Shaping a minibinder against a CinA C-terminal domain protein

The target was a CinA C-terminal domain-containing protein, and the sequence used may represent just one domain of it. Its site combined a strand with neighboring helices and loops, a surface where basic side chains lay among hydrophobic ones.

Target sequence: MRNSLEKLIGDLLREKGWTLSIAESCTGGLVCDRITDVPGSSDYFEGGMVNYSNESKAKHLEIPLDDIKKYGAVSPQVARRMAQGVRETFKTTFGLSTTGVAGPKGGTKRSPIGRVFIGIASGKRTWVKKLDLKGNRREIKEKAAERSLEFFYEMITHGNFLRKRAKPKG

Starting binder sequence: MDEVLEFIMSEEEADELLANLDKIAEILEKRYGGRPPKITGIEWDDNDVILDIRFADGERLRLIFRR

Predicted structure:
């Protein structure tokens, strides 16, 4: 039998004693649903939120409403703040966030349909992935959930996957 | 072949730049001989903001904005 991505994530989190919390917007709970498909996921998954309105993000993740208005809910800045906020709320090793435009309405020039940002926060660092997904509303939501798990797994297996720059040397 | 460029700018300037990622991709395409870039990731590390960019040919560019 092939190990699912969810099981691989769970095995590693359990092995390392790491914990996870999730703040979802456009994915509507699909990432949490995928994580909890693994029996025993409560060993490492503390909980999650679906913060679907700007007010919910501001109130429950302590993101300044002015920042959401300034950058838009679908932005790398808000994805970062969502991941940080959920991590702090649940007191976990990692916070994972999703925000994006699933369609068929709601796209703008700056945030077209299929634009999704996935955030991961740990310690003082945050990583955000920018995606432009294709499909109908259901397909975009499902792809965003899959890509968030892929991004999270890559990050926790490599630790600093976005930091592949050479160190400066004399 | 990877390339790293470093800039000094305020957090406010970096935030404004991040609000315009698609426009930045257009500027980079013109600068790098019409190779379409894709901004694939953003990292905040203490005071640094780092953009990870991948071109269609697999080459990578990192832009580091330091305070």
């Amino acid at each position: 039998m092939r190990n699912s991505l969810e099981k691989l994530i769970g095995d590693l989190l359990r092995e390392k004693g790491w914990t996870l919390s999730i703040a979802e917007s456009c994915t509507g709970g699909l990432v949490c649903d995928r994580i909890t498909d693994v029996p025993g996921s409560s060993d490492y998954f503390e909980g999650g939120m679906v913060n679907y309105s700007n007010e919910s993000k501001a109130k429950h993740l302590e993101i300044p409403l002015d920042d959401i208005k300034k950058y838009g809910a679908v932005s790398p800045q808000v994805a970062r703040r969502m991941a940080q906020g959920v991590r702090e709320t649940f007191k976990t090793t990692f916070g994972l966030s999703t925000t994006g435009v699933a369609g068929p309405k709601g796209g703008t020039k700056r945030s077209p349909i299929g634009r999704v940002f996935i955030g991961i926060a740990s310690g003082k660092r945050t990583w955000v992935k920018k995606l432009d997904l294709k499909g109908n509303r259901r397909e975009i939501k499902e792809k965003a959930a899959e890509r968030s798990l892929e991004f999270f797994y890559e990050m926790i297996t490599h630790g600093n996957f976005l930091r592949k720059r050479a160190k400066p040397k004399g | 072949m990877d390339e790293v460029l470093e800039f000094i700018m305020s957090e406010e300037e970096a935030d404004e730049l991040l609000a315009n990622l698609d426009k930045i991709a257009e500027i980079l395409e013109k600068r790098y001989g019409g190779r379409p870039p894709k901004i694939t990731g953003i990292e905040w590390d203490d005071n640094d903001v780092i953009l990870d960019i991948r071109f269609a040919d697999g080459e990578r560019l990192r832009l580091i904005f330091r305070r």

All structures and effects on binding described here came from a prediction model, so they are presumably sensible guesses, but none was measured.

The starting design, a 67-residue minibinder, laid its second strand alongside the target strand running from Arg125 to Lys130, with Ile42 and Trp44 making backbone hydrogen bonds to target Val128 and Thr126. Its first two helices reached toward target Tyr71, Pro76, Arg115, Phe117 and Lys130. Below, residues numbered 70 or higher are always the target's, and lower numbers are the binder's. A script chose the substitutions and applied them to the best design so far, called the incumbent.

The first variant was p.Glu43Ala. On the binder's second strand, Glu43 formed a salt bridge with target Arg125 and rested against Trp127. The variant was about as good a predicted binder as the starting design, which stayed the incumbent. Alanine gave up the salt bridge but still touched Trp127, suggesting that the charge pair added little, as is common when such pairs are exposed to water.

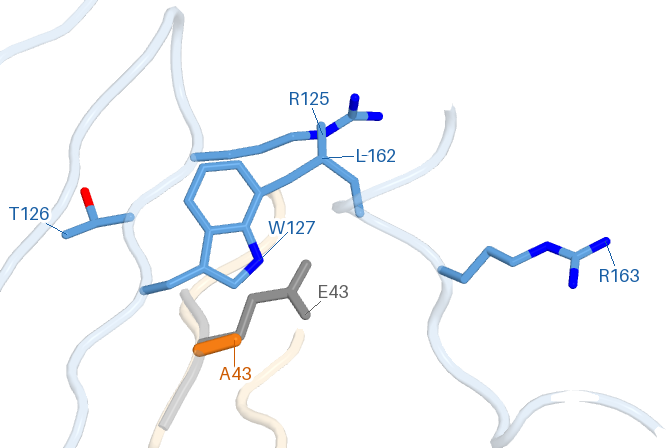
The p.Glu43Ala substitution near target Arg125 and Trp127, with the old side chain in gray, the new one in orange and target residues in blue. Throughout, dashed lines are the polar contacts of just the one model drawn; only those that persist from model to model count as bonds in the text.

Next door, p.Trp44Arg replaced the tryptophan that nestled against target Pro76, Arg80 and Val128. This was a far poorer predicted binder, and it could not be placed on the target with confidence. Arginine probably failed to reproduce the ring's broad hydrophobic contact, while also bringing a positive charge close to Arg80.

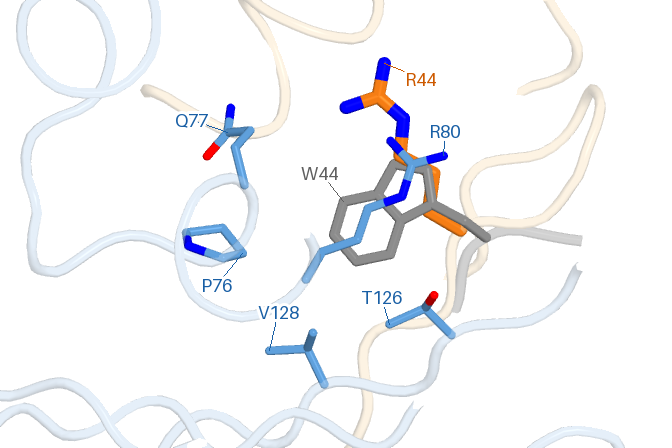
The p.Trp44Arg variant laid onto the earlier design's pose, with target Pro76, Arg80 and Val128.

In p.Asp15Asn/p.Ile39Phe/p.Ile42Val, the first helix and second strand changed together. Asp15 had hydrogen-bonded to and leaned on target Tyr71, Ile39 had grazed Lys130, and Ile42 had touched Pro76 and Val128. Predicted binding was essentially unchanged, so the incumbent stood. Asn15 stayed against Tyr71 and made a backbone hydrogen bond with Gln77, Phe39 reached Lys129 and Phe161, and binder Glu11 gained a salt bridge to Arg80. The shorter Val42 kept its backbone pairing but lost its side-chain contacts. Gains and losses may have canceled.

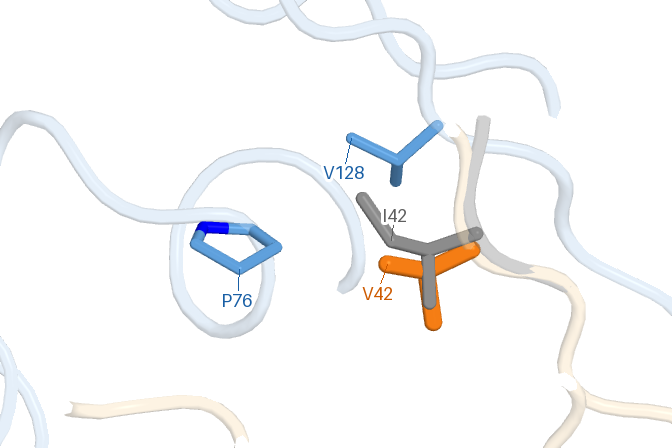
The p.Ile42Val substitution beside target Pro76 and Val128.

The substitution p.Asp45His altered a strand residue that lay against target Arg125 and formed a salt bridge with it. The result was neither a better nor a poorer predicted binder, and it was not kept. Histidine preserved the contact without the salt bridge, so this charge pair also appeared dispensable.

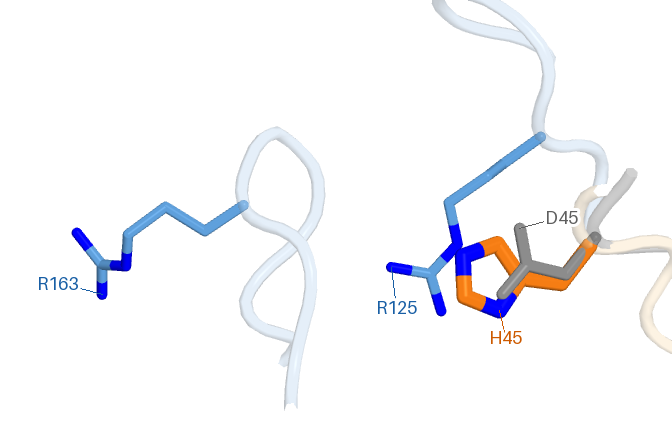
The p.Asp45His substitution with target Arg125 and Arg163.

With p.Ile42Asn/p.Trp44Ala/p.Asp45Asn, the changes covered both side chains facing target Pro76 and Val128, plus the aspartate paired with Arg125. A far poorer predicted binder resulted, with no reliable placement on the target. Since histidine had been tolerated at 45, the likelier cause was the loss of hydrophobic bulk at 42 and 44, though the shares could not be separated.

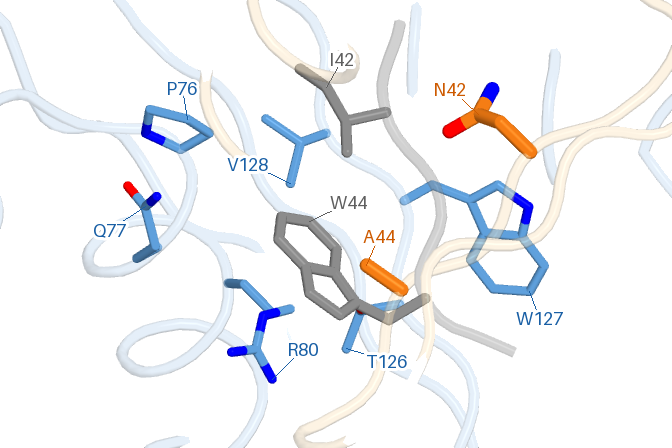
The p.Trp44Ala and p.Ile42Asn substitutions near target Pro76, Arg80 and Val128.

Then came p.Glu43Leu/p.Trp44Phe/p.Asp45Glu. Both acids had formed salt bridges with target Arg125, Glu43 had also touched Trp127, and Trp44 had occupied the patch made by Pro76, Arg80 and Val128. This variant was a far better predicted binder and became the incumbent. Leu43 lay against Arg125 and Trp127, Phe44 retained the tryptophan's partners, and Glu45 kept its salt bridge. Elsewhere, binder Asp15 gained a salt bridge to Lys70, and Leu18 met Pro76. Leucine plausibly suited the indole ring and the arginine's hydrocarbon stem, and the smaller ring at 44 may have let the helix settle closer. No single substitution could be credited.

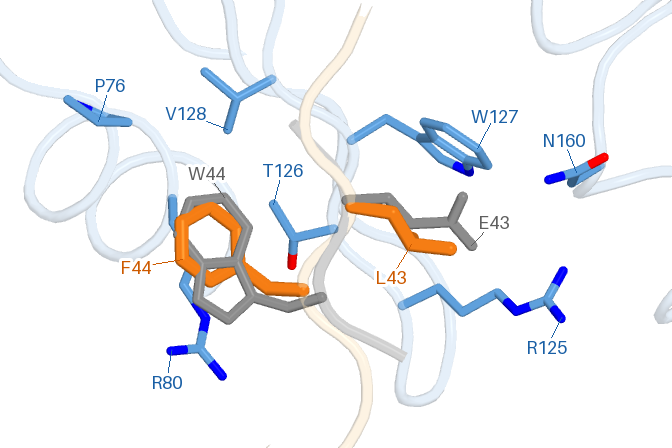
The p.Trp44Phe and p.Glu43Leu substitutions among target Pro76, Arg80, Arg125, Trp127 and Val128.

On that background, p.Leu21Val/p.Phe44Ala/p.Asp46Pro changed a second-helix leucine now resting on target Lys130, the ring against Pro76, Arg80 and Val128, and a loop aspartate that only brushed Arg80 and Lys124. It was a much poorer predicted binder, and its position on the target was uncertain. Removing the ring was the leading suspect, although proline could also have strained the loop.

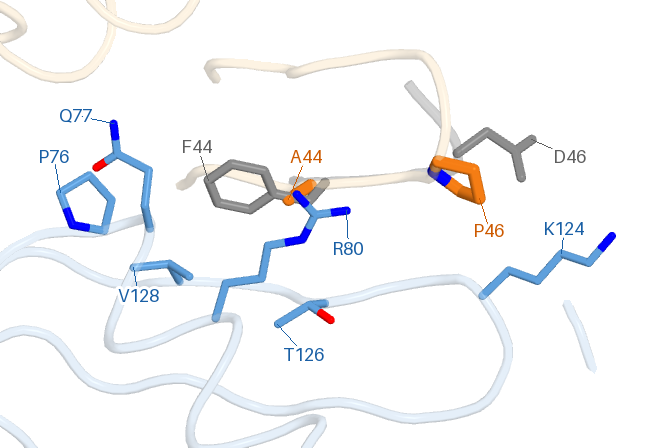
The p.Phe44Ala and p.Asp46Pro substitutions, laid onto the earlier design's pose near target Pro76, Arg80, Lys124 and Val128.

Another variant carried p.Glu11Arg/p.Leu18Val/p.Leu43Glu. In the first helix, Glu11 had skimmed target Tyr71 and Leu18 had covered Pro76 and Gln77, while Leu43 had lain against Arg125 and Trp127. The combination made a far poorer predicted binder. Arg11 found no consistent partner, Val18 reached only Pro76, and Asp15 lost its salt bridge to Lys70. Glu43 regained its salt bridge with Arg125 and hydrogen-bonded to Trp127, but those polar contacts apparently could not compensate for a looser helix, the loss of Leu43, or both.

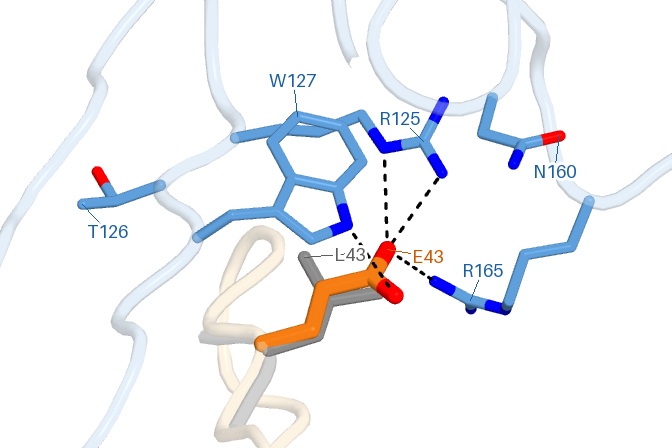
The p.Leu43Glu substitution beside target Arg125 and Trp127.

By itself, p.Phe44Thr exchanged the ring contacting target Pro76, Arg80 and Val128 for a small, polar residue. It too was a far poorer predicted binder, lacking any dependable docked arrangement. Threonine generally suits strands and can make the same backbone hydrogen bonds, so the missing ring was very likely the problem.

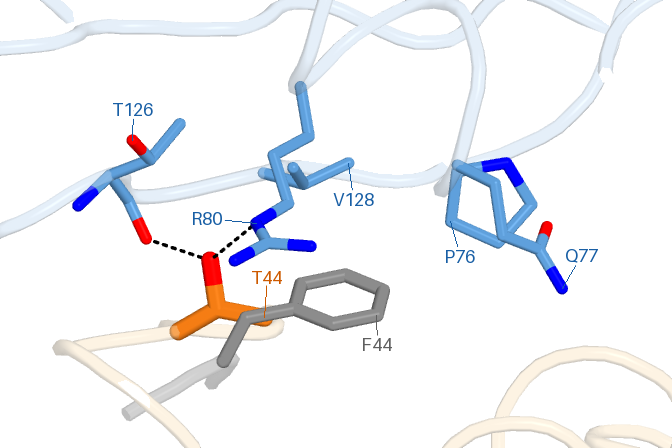
The p.Phe44Thr substitution near target Pro76, Arg80 and Val128.

In the second helix, p.Leu21Phe enlarged the side chain resting on target Lys130. The variant was a poorer predicted binder than the incumbent. Phe21 reached Pro76 and Phe117 as well as Lys130, but binder Leu18 left Pro76, and Asp22 lost its salt bridges to Arg115 and Lys130. The ring seemed to win its contacts by displacing its neighbors.

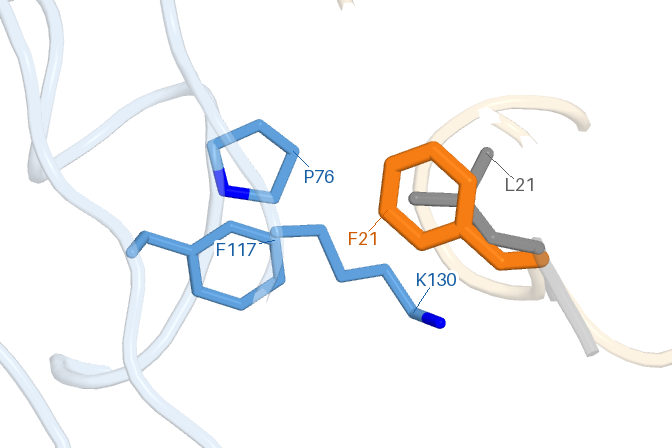
The p.Leu21Phe substitution with target Pro76, Phe117 and Lys130.

The same exchange in the first helix, p.Leu18Phe, affected the leucine covering target Pro76 and Gln77. Here the outcome was also a poorer predicted binder. Despite its size, phenylalanine made only glancing contact with those residues, perhaps because a rigid, flat ring could not follow the surface as leucine had.

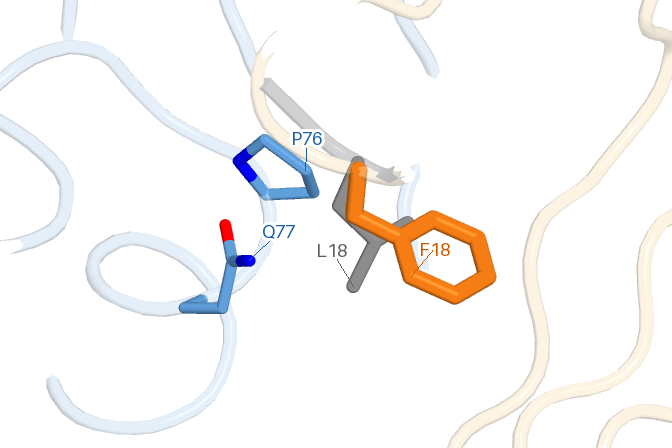
The p.Leu18Phe substitution beside target Pro76 and Gln77.

The variant p.Ala19Met/p.Lys38Asn/p.Thr40Glu involved residues at the interface's edge. Ala19 in the first helix had grazed target Arg110, while on the second strand Lys38 had no lasting partner and Thr40 had brushed Lys129. This better predicted binder took over as the incumbent. Met19 extended to Tyr71 and Arg110, Glu40 made a backbone hydrogen bond with Lys129, and Asn38 stayed clear of the target, while Ile42 lost its side-chain contact with Val128. Methionine's reach may have helped, as may a more negative charge near a basic surface, but neither was tested alone.

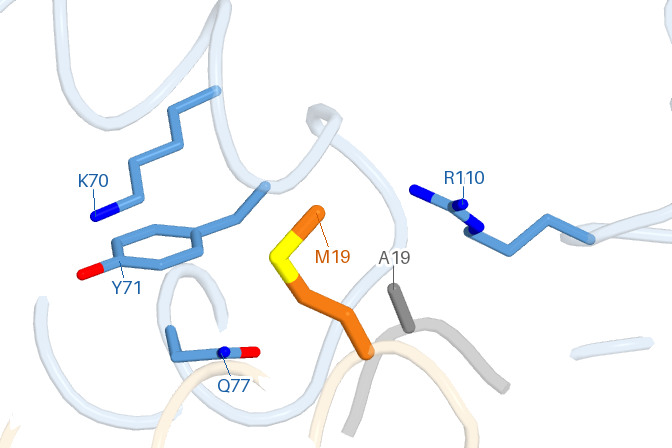
The p.Ala19Met substitution near target Tyr71 and Arg110.

Next, p.Glu45Lys/p.Arg62Lys/p.Arg66Leu changed the glutamate paired with target Arg125 and a pair of arginines on the fourth strand. Arg62 had lain against Leu162 and Arg163, hydrogen-bonding to the latter's backbone, and Arg66 had sat near the like-charged Arg165. The incumbent held, as this was a poorer predicted binder. Lys45 still touched Arg125 but without a salt bridge, Lys62 only skimmed Leu162, and Leu66 had no regular contact. Reversing the charge at 45 may have cost more than merely removing it had, and the lost Arg62 contacts could have contributed.

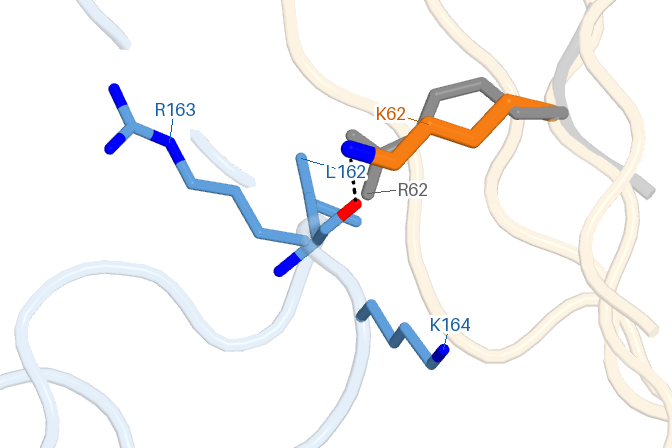
The p.Arg62Lys substitution with target Leu162, Arg163 and Lys164.

The substitution p.Gly41Thr added a side chain where the second strand had only faintly contacted target Val128 and Leu162. It yielded a better predicted binder, which became the new incumbent. Thr41 reached target Phe151. Beyond that contact, a beta-branched residue favors strand geometry more than flexible glycine does, which may have steadied the pairing with the target.

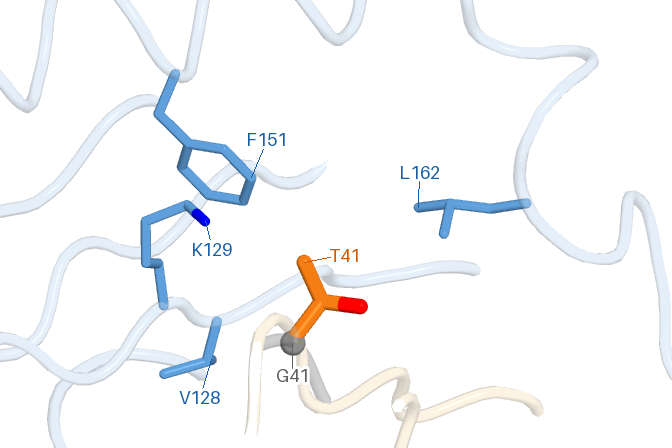
The p.Gly41Thr substitution among target Val128, Lys129, Phe151 and Leu162.

At the adjacent position, p.Ile42Phe replaced the isoleucine that touched target Pro76 and paired with the backbone of Val128. A poorer predicted binder emerged. Phe42 kept those interactions and added side-chain contacts with Phe117 and Val128, while binder Met19, Glu40 and Thr41 gained contacts with Lys70, Lys130 and Lys129, respectively. However, Leu18 came away from Pro76 and Gln77, and Leu21 from Lys130. As at position 21, extra bulk appeared to unseat the helices.

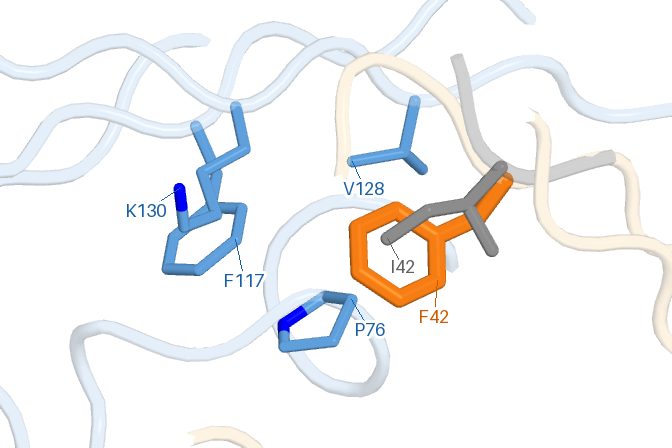
The p.Ile42Phe substitution with target Pro76, Phe117, Val128 and Lys130.

In p.Glu40Thr/p.Thr41Leu/p.Glu45Asp, the outgoing strand residues had supplied the backbone hydrogen bond with target Lys129, the contact with Phe151 and the salt bridge to Arg125. This was a far poorer predicted binder, and the incumbent remained. Yet Thr40 paired with the backbone of Lys130, Leu41 touched Lys129, Phe151, Phe161 and Leu162, and Asp45 kept the salt bridge. Binder Leu43 also reached Leu162, and Asp48 and Ile50 engaged Lys164. These contacts did not explain the decline.

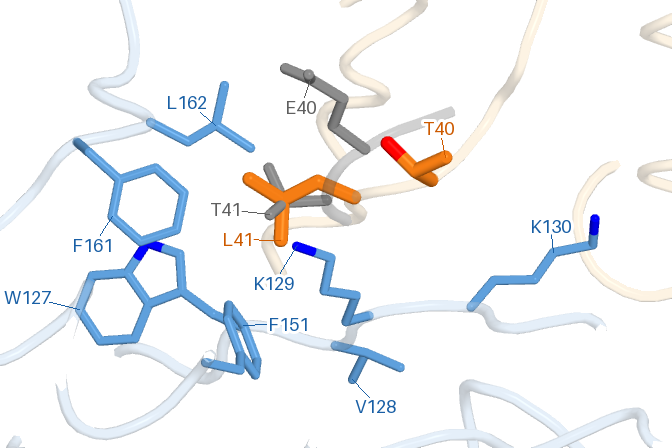
The p.Thr41Leu and p.Glu40Thr substitutions near target Lys129, Lys130, Phe151, Phe161 and Leu162.

The best design overall was therefore the one completed by p.Gly41Thr, carrying p.Ala19Met/p.Lys38Asn/p.Thr40Glu/p.Gly41Thr/p.Glu43Leu/p.Trp44Phe/p.Asp45Glu. It was a far better predicted binder than the starting design, with a confidently modelled interface.

Final binder sequence: MDEVLEFIMSEEEADELLMNLDKIAEILEKRYGGRPPNIETILFEDNDVILDIRFADGERLRLIFRR

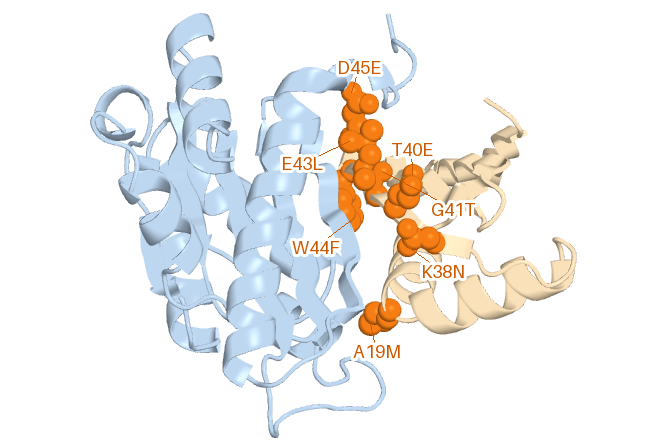
The final complex, with the target in pale blue, the binder in pale orange and side chains that differ from the start as orange spheres.

For this target, the predictions favored a binder strand paired with Thr126 and Val128 and anchored by an aromatic ring at binder position 44 against Pro76, Arg80 and Val128. Phenylalanine served in the best design and tryptophan was workable, whereas every variant with a small or charged residue there lost its pose. Around that anchor, they favored threonine at 41 against Phe151, isoleucine at 42 against Pro76 and, on less direct evidence, leucine at 43 against Arg125 and Trp127.

On the helices, the preferred arrangement had leucines at 18 and 21 against Pro76 and Lys130, with methionine at 19 reaching Tyr71. Acids at 15, 22 and 45 complemented target Lys70, Arg115, Lys130 and Arg125, although the salt bridge from 45 seemed optional. The predictions argued against phenylalanine at 18, 21 or 42 and, more tentatively, against adding positive charge opposite this basic site. Extra contacts did not tend to help when they came at the expense of a well-seated neighbor.